The target was a PemK/MazF family toxin from a type II toxin-antitoxin system of Eubacteriales, possibly a single domain of it.

Target sequence: MVELKDGTLELTRGTVVYVRNENASGHVVNGIHPAVVIQNDIGNKYSPTVIVAFLTSKVKRLDMKTHVVLQNYDNLRVSVVKTEQMATIDKRDILSVVEKLRLEDMARVDVAVRVSLGLGVN

Starting minibinder sequence: QKMIVPARVLKNPSIMRRLFRNIVGDDDDDEEDDEEVDEFFSQYEAAVRSGASAAALARLFFREMRARQ

The predicted pose of the binder on its target:
């Protein structure tokens, strides 16, 4: 079921969105791409932008510490969160909200983000 | 779980076709849509031109998306 929204989409940490990427700098594909919100919820509420990590459906390297496999979601096929591919996105470029990550998956994303940013566990 | 799409996005068949490809298709290639997908989006576009409500468009899109998953 697709639910209508009259206003701005409500975004929280762990929300999976489709974003329009109109910035064609470098090798970034101009198009619609899935991503997960990794920004804190105060920023999500008050900032005109959100920080995301991009998803891919190509499951190539299962041993990467910066990648998290997502499966068993109704509105998202098997996907990999690539936490090394972070971006700041204008909220106006968010086209839809498709899922909210389960807590166990988001916990794995949190670990992977720390790896991607060089923030050790020790 | 409910997918949420703003009314302005639902009324843009070009964006909705691209969204459909990302949800049900392979997003690493520029694959041609099959004849059934093309026919569906011809129907969808006609519904937009004839003034179908956002709610009707959402039901049409979601039913087709589910049929292909």
């Amino acid at each position: 079921m697709v639910e209508l929204k009259d206003g701005t989409l409500e975004l929280t940490r762990g929300t999976v969105v489709y974003v329009r990427n109109e910035n064609a700098s470098g090798h970034v594909v101009n198009g619609i791409h899935p991503a997960v919100v990794i920004q804190n919820d105060i920023g999500n509420k008050y900032s005109p932008t959100v920080i995301v990590a991009f998803l891919t459906s190509k499951v190539k390297r299962l041993d990467m510490k910066t990648h998290v496999v997502l499966q068993n979601y109704d509105n998202l096929r098997v996907s990999v969160v690539k936490t090394e591919q972070m971006a700041t996105i204008d909220k106006r470029d968010i086209l839809s909200v498709v899922e909210k990550l389960r807590l166990e998956d988001m916990a794995r994303v949190d670990v992977a983000v720390r790896v991607s940013l060089g923030l050790g566990v020790n | 779980q409910k997918m949420i799409v703003p009314a302005r996005v639902l009324k843009n068949p070009s964006i909705m076709r691209r969204l459909f490809r990302n949800i049900v298709g392979d997003d690493d290639d520029d694959e041609e849509d099959d004849e059934e997908v093309d026919e569906f989006f011809s129907q969808y576009e006609a519904a937009v031109r004839s003034g179908a409500s956002a709610a009707a468009l959402a039901r049409l899109f979601f039913r087709e998306m589910r049929a292909r998953q």

Every structure and binding outcome below came from prediction, with nothing measured in the laboratory.

## Variant 1: V9I, I15M, M65W

Together, V9I, I15M and M65W were predicted to be harmful, and the model could not place the binder reliably. In the starting design, the initial baseline, binder Val9 rested against target Leu95, Ile15 grazed target Arg20, Ile32 and Leu95, and Met65 brushed target Asn75. The larger or longer side chains may have fitted poorly, but none could be blamed individually.

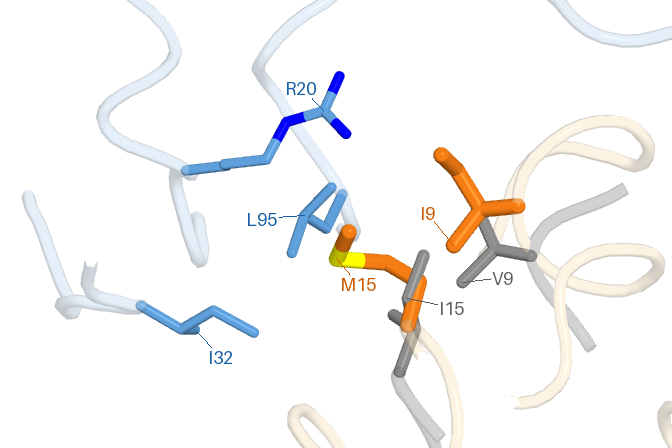
I15M and V9I near target Arg20, Ile32 and Leu95, with old side chains in gray, new ones in orange and target residues in blue. Dashes in these pictures mark polar contacts in a single prediction; a bond that most other predictions lack is treated as absent in the text.

## Variant 2: R18K

R18K was predicted to be harmless. In the binder's second helix, Arg18 lay against target Ile32, close to the like-charged target Arg20. Lysine kept the Ile32 contact and avoided that close approach, with no evident benefit. The baseline kept arginine.

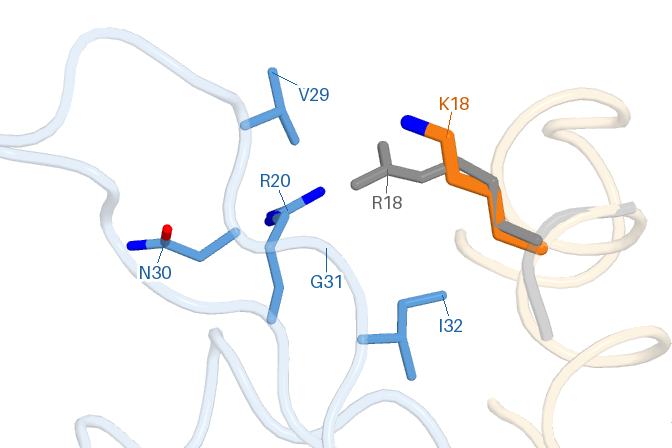
R18K beside target Arg20 and Ile32.

## Variant 3: V5I, L10M, R66E

The combination of V5I, L10M and R66E was predicted to be neutral and was not retained. On the binder's strand, Ile5 kept valine's packing against target Val2 and backbone hydrogen bond with target Glu3, adding another with target Lys5. Binder position 10 only skimmed the target, and position 66 had no lasting contact with either charge.

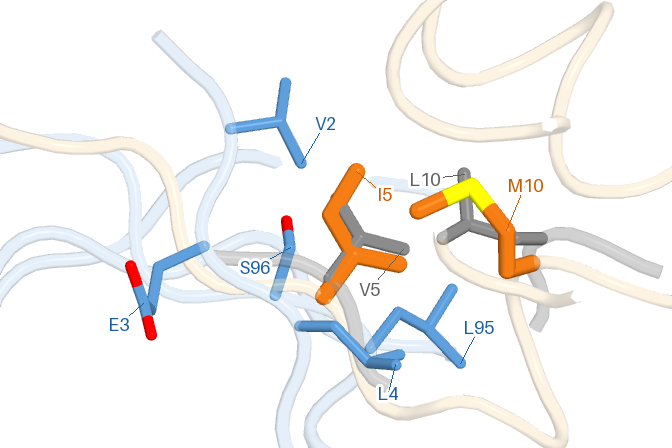
V5I and L10M with target Val2, Glu3, Leu4, Leu95 and Ser96.

## Variant 4: M3I

M3I was predicted to be very helpful and became the baseline. On the binder's strand, Met3 had packed against target Val98 and formed backbone hydrogen bonds with target Met1 and Glu3. Ile3 bonded instead with Glu3 and Lys5, and packed against target Leu4 and Asn75 as well as Val98.

Binder Val5 moved along too, trading its backbone bond with target Glu3 for bonds with Lys5 and Gly7. The strand pairing had thus shifted register, meaning that the same binder residues faced new partners. Isoleucine branches at its beta carbon and favors extended strands, so it plausibly steadied this pairing while filling the hydrophobic space between Leu4 and Val98.

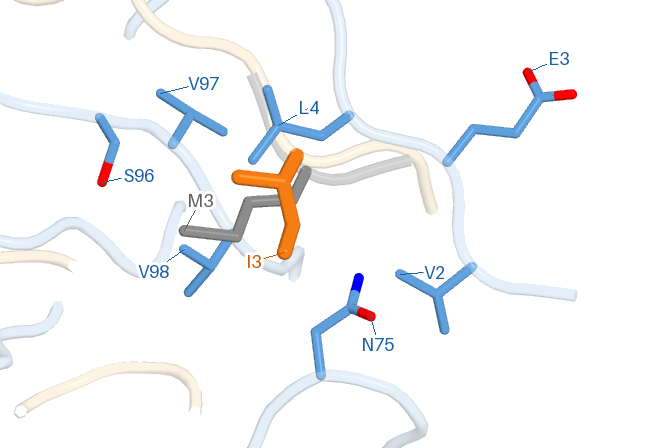
M3I among target Glu3, Leu4, Asn75 and Val98.

## Variant 5: P6I

P6I was predicted to be strongly harmful. Binder Pro6, between the strand and first helix, packed against target Leu9. Isoleucine kept this and added packing and a backbone hydrogen bond with target Leu95, but binder Ile3 lost target Leu4. Proline's rigid ring may have held the neighboring strand in place, a role the new contacts did not replace.

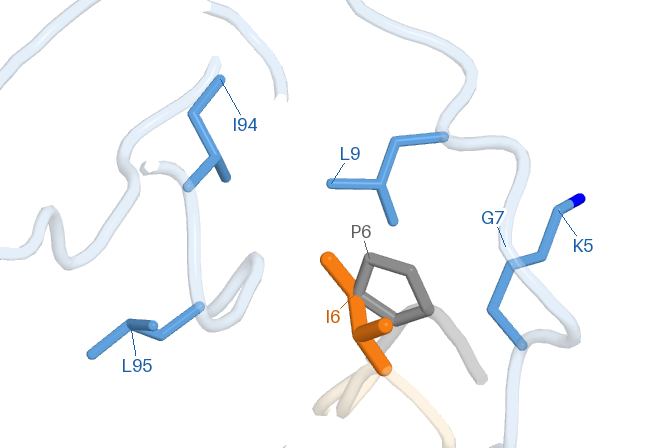
P6I near target Leu9 and Leu95.

## Variant 6: K2D, I3H, V5R

Combining K2D, I3H and V5R was predicted to be very harmful, leaving no dependable binding arrangement. Binder Lys2 had formed a salt bridge with target Glu3, which aspartate would tend to repel. Histidine and arginine brought polar groups to where binder Ile3 and Val5 had packed against target Leu4. Any of these could have contributed.

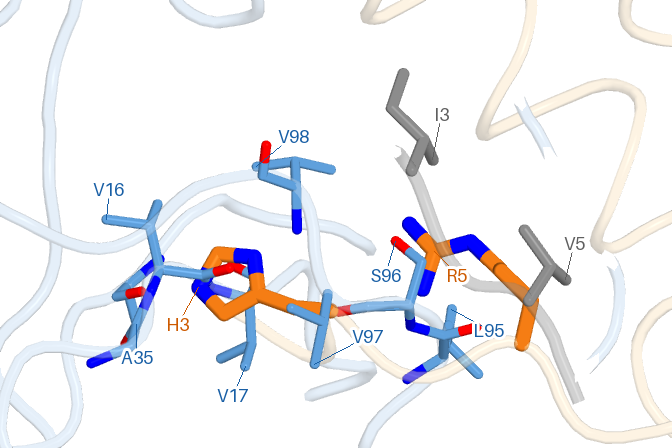
I3H and V5R overlaid on the earlier design's pose, near target Leu95, Ser96, Val97 and Val98.

## Variant 7: Q1E, I3A, N22S

Q1E, I3A and N22S were jointly predicted to be highly harmful, and the binder's position became uncertain. Binder Gln1 had touched target Glu99, an unfavorable neighbor for another glutamate. Alanine removed most of the side chain that binder Ile3 set against target Leu4 and Val98, while serine shortened binder Asn22 beside target Tyr18 and Ile32. Lost packing at position 3 was a plausible cause, though not isolated.

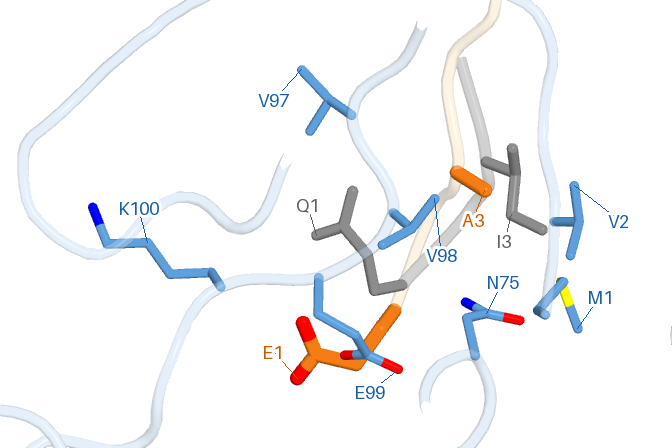
I3A and Q1E with target Asn75, Val98 and Glu99.

## Variant 8: K2R

K2R was predicted to be harmless and was not kept. Like lysine, binder Arg2 lay against target Glu3 and Lys5, but it lacked both the salt bridge to the former and the close like-charge approach to the latter. Those effects may have cancelled, or neither mattered much.

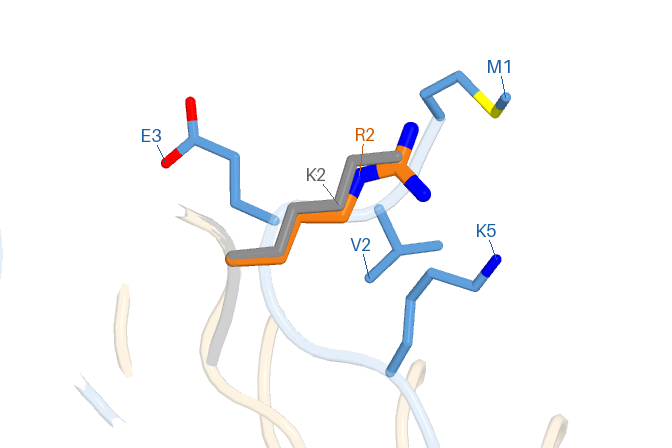
K2R beside target Glu3 and Lys5.

## Variant 9: Q1Y, L10Y, N22Y

Introducing Q1Y, L10Y and N22Y was predicted to be severely harmful, with no trustworthy complex emerging. Binder Gln1 had contacted target Asn75 and Glu99, Leu10 had met target Asp6, and Asn22 had sat against target Tyr18 and Ile32. Bulky aromatic rings may have crowded one or more of these sites.

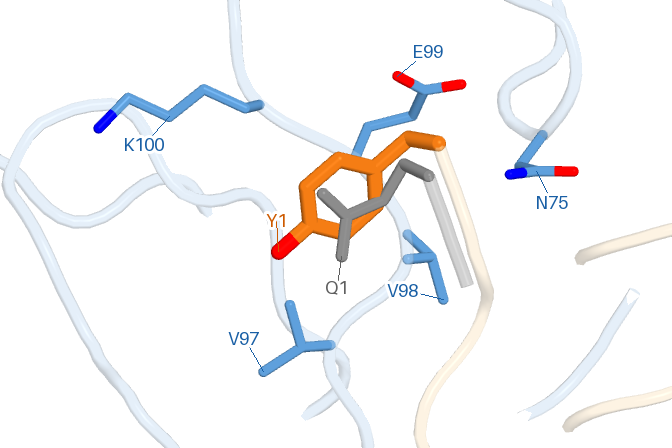
Q1Y near target Asn75, Glu99 and Lys100.

## Variant 10: V5L

Although chemically modest, V5L was predicted to be very harmful. Binder Val5 had packed against target Leu4, with backbone bonds to target Lys5 and Gly7. Leucine instead touched target Val2 and Ser96 and bonded with Glu3 and Lys5, while binder Ile3 lost Leu4 and paired with target Met1.

The strand had slipped back toward its starting register. Leucine lacks the beta branch of valine and of the isoleucine tolerated in variant 3, which may explain the difference, although that variant had another baseline and other replacements.

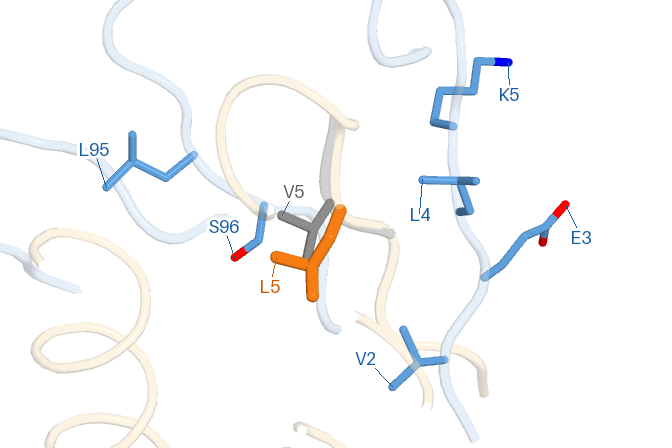
V5L with target Val2, Glu3, Leu4, Lys5 and Ser96.

## Variant 11: R8I

On its own, R8I was predicted to be strongly harmful, and no convincing placement remained. From the binder's first helix, Arg8 had packed against target Arg92 and hydrogen-bonded to the backbone of target Arg92 and Ile94. Arginine's long side chain can donate hydrogen bonds to backbone carbonyls, whereas isoleucine's cannot, so the replacement probably removed an anchor.

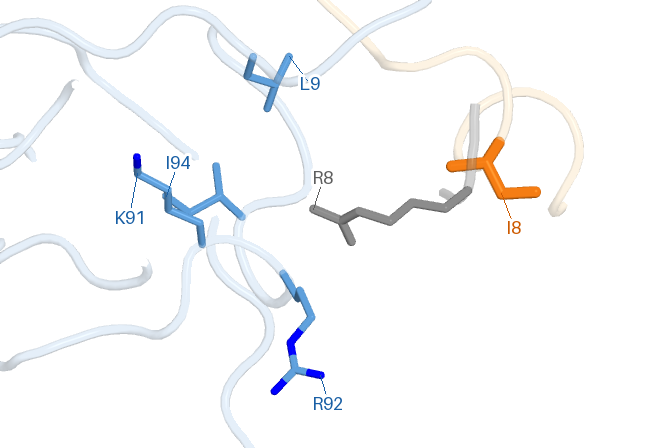
R8I near target Lys91, Arg92 and Ile94.

## Variant 12: Q1S, K2P, I23L

The set Q1S, K2P and I23L was predicted to be helpful and was carried into the baseline. Binder Ser1 kept the backbone hydrogen bond to target Asn75 but no longer touched target Glu99. Binder Pro2 still packed against target Glu3 and Lys5, without lysine's salt bridge or like-charge pairing. Binder Leu23 rested on target Tyr18, as isoleucine had.

Proline may have stiffened the approach to the strand, and leucine generally suits helices better than isoleucine. The contacts themselves offered no clear explanation, and the gain belonged to the set.

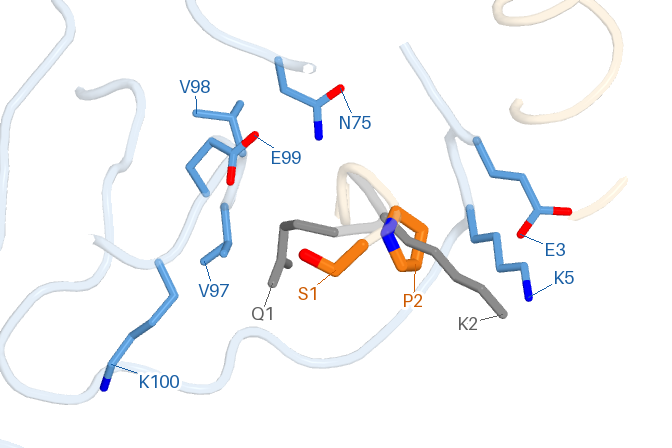
K2P and Q1S with target Glu3, Lys5, Asn75 and Glu99.

## Variant 13: A58L

A58L was predicted to be highly harmful. In the binder's fourth helix, Ala58 lay against target Lys5, and leucine reached target Leu4 and Asp6 as well. However, binder Val5 lost Leu4, and binder Asn22 and Gly25 lost hydrogen bonds to target Tyr18 and Arg77, respectively. The extra bulk seemed to displace the surrounding interface.

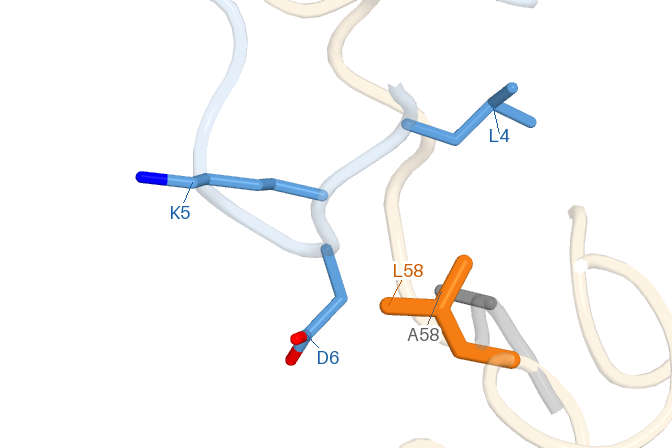
A58L against target Leu4, Lys5 and Asp6.

## Variant 14: D29E

D29E was predicted to be neutral, so the baseline stood. Neither side chain made a persistent target contact from this acidic binder loop, and the charge was unchanged.

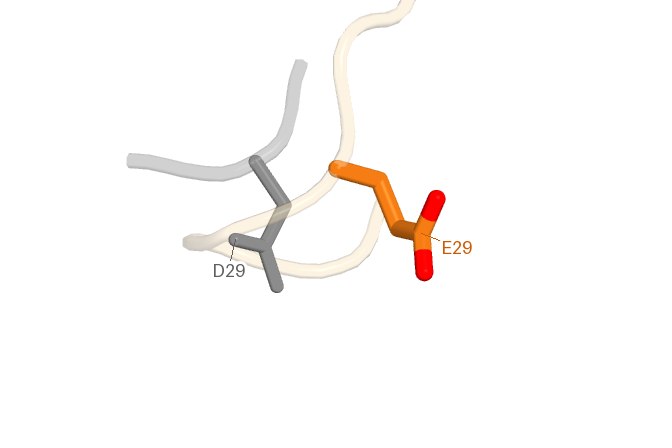
D29E, with no target residue close enough to be drawn.

## Variant 15: P6M

P6M was predicted to be very harmful. Binder Met6 kept proline's contact with target Leu9, reached target Lys5 and Leu95, and formed a backbone bond with Leu95. Meanwhile binder Ile3 lost target Leu4 and exchanged its backbone bond with Lys5 for one with target Met1. As with P6I, removing proline disturbed the strand, supporting a role in maintaining its register.

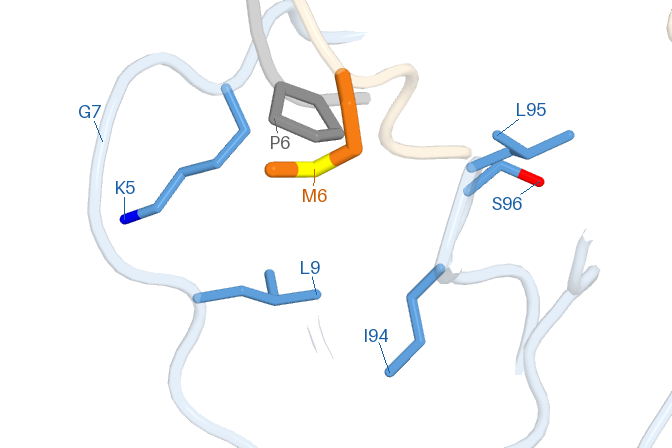
P6M near target Lys5, Leu9 and Leu95.

## Variant 16: D26G

D26G was predicted to be harmless and was not adopted. In the binder's acidic loop, position 26 only brushed target Arg77 with either residue, suggesting that its negative charge contributed little. Binder Asn22 also lost its hydrogen bond to target Tyr18 without apparent cost.

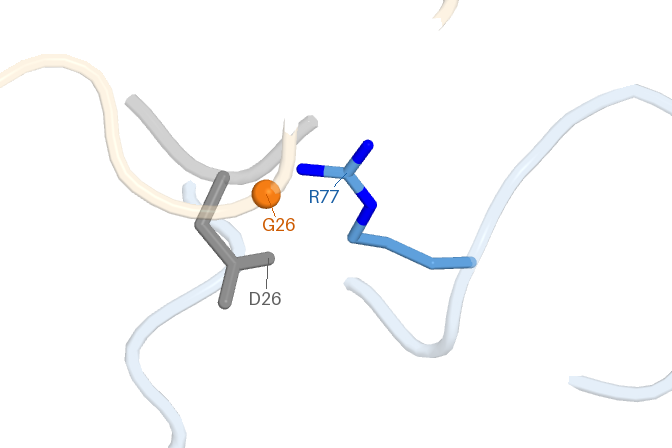
D26G beside target Arg77.

## Variant 17: N22A

N22A was likewise predicted to be harmless, and the baseline kept asparagine. In the binder's second helix, alanine preserved packing against target Tyr18 and Ile32 but lost the hydrogen bond to Tyr18. That bond again appeared dispensable.

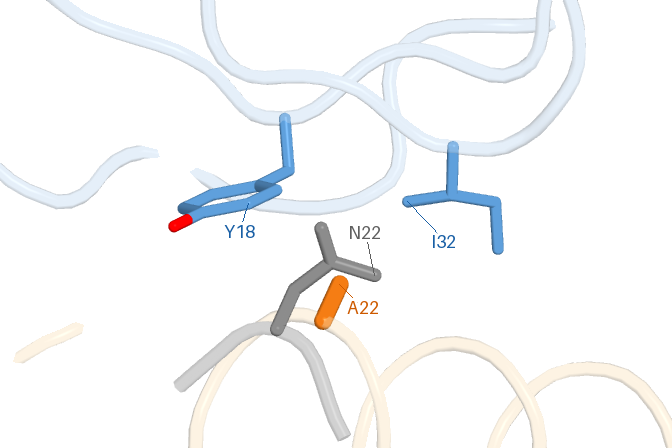
N22A with target Tyr18 and Ile32.

## The resulting design

The best design was variant 12, carrying Q1S, K2P, M3I and I23L. It was predicted to bind far better than the starting design, with a confidently modelled interface.

Final sequence: SPIIVPARVLKNPSIMRRLFRNLVGDDDDDEEDDEEVDEFFSQYEAAVRSGASAAALARLFFREMRARQ

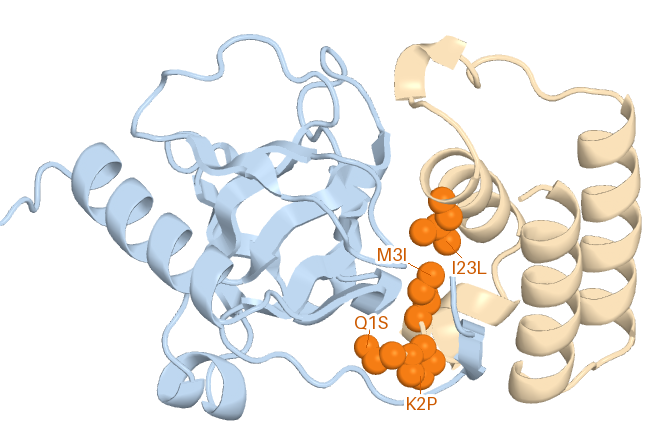
The final complex, with the target in pale blue, the binder in pale orange and side chains that differ from the start as orange spheres.

## What the predictions favored for this target

Above all, the predictions favored a short hydrophobic binder strand in a particular register, paired with target Glu3, Lys5 and Gly7 on one side and, through binder Ile4, with Val97 on the other. Beta-branched Ile3 and Val5 suited it, both packing against target Leu4 and Ile3 also reaching Val98. Beyond the strand, the models preferred rigid Pro6 against target Leu9, hydrogen-bonding Arg8 at the backbone of target Arg92 and Ile94, and small Ala58 against target Lys5. Ser1, Pro2 and Leu23 were favored as a group.

Binder Leu19 and Leu23 covered target Tyr18, Phe61 and Phe62 packed against the target's N-terminal segment, and Asp28 formed a salt bridge with target Lys58, though none was tested alone. Binder positions 2, 18, 22, 26 and 29 each tolerated a single replacement.

The predictions argued against leucine at binder positions 5 and 58, and against giving up Pro6 or Arg8. Combinations that put polar residues in the strand, trimmed Ile3 or added large aromatics also fared badly. New local contacts did not help when they came at the expense of the strand's fit against target Leu4.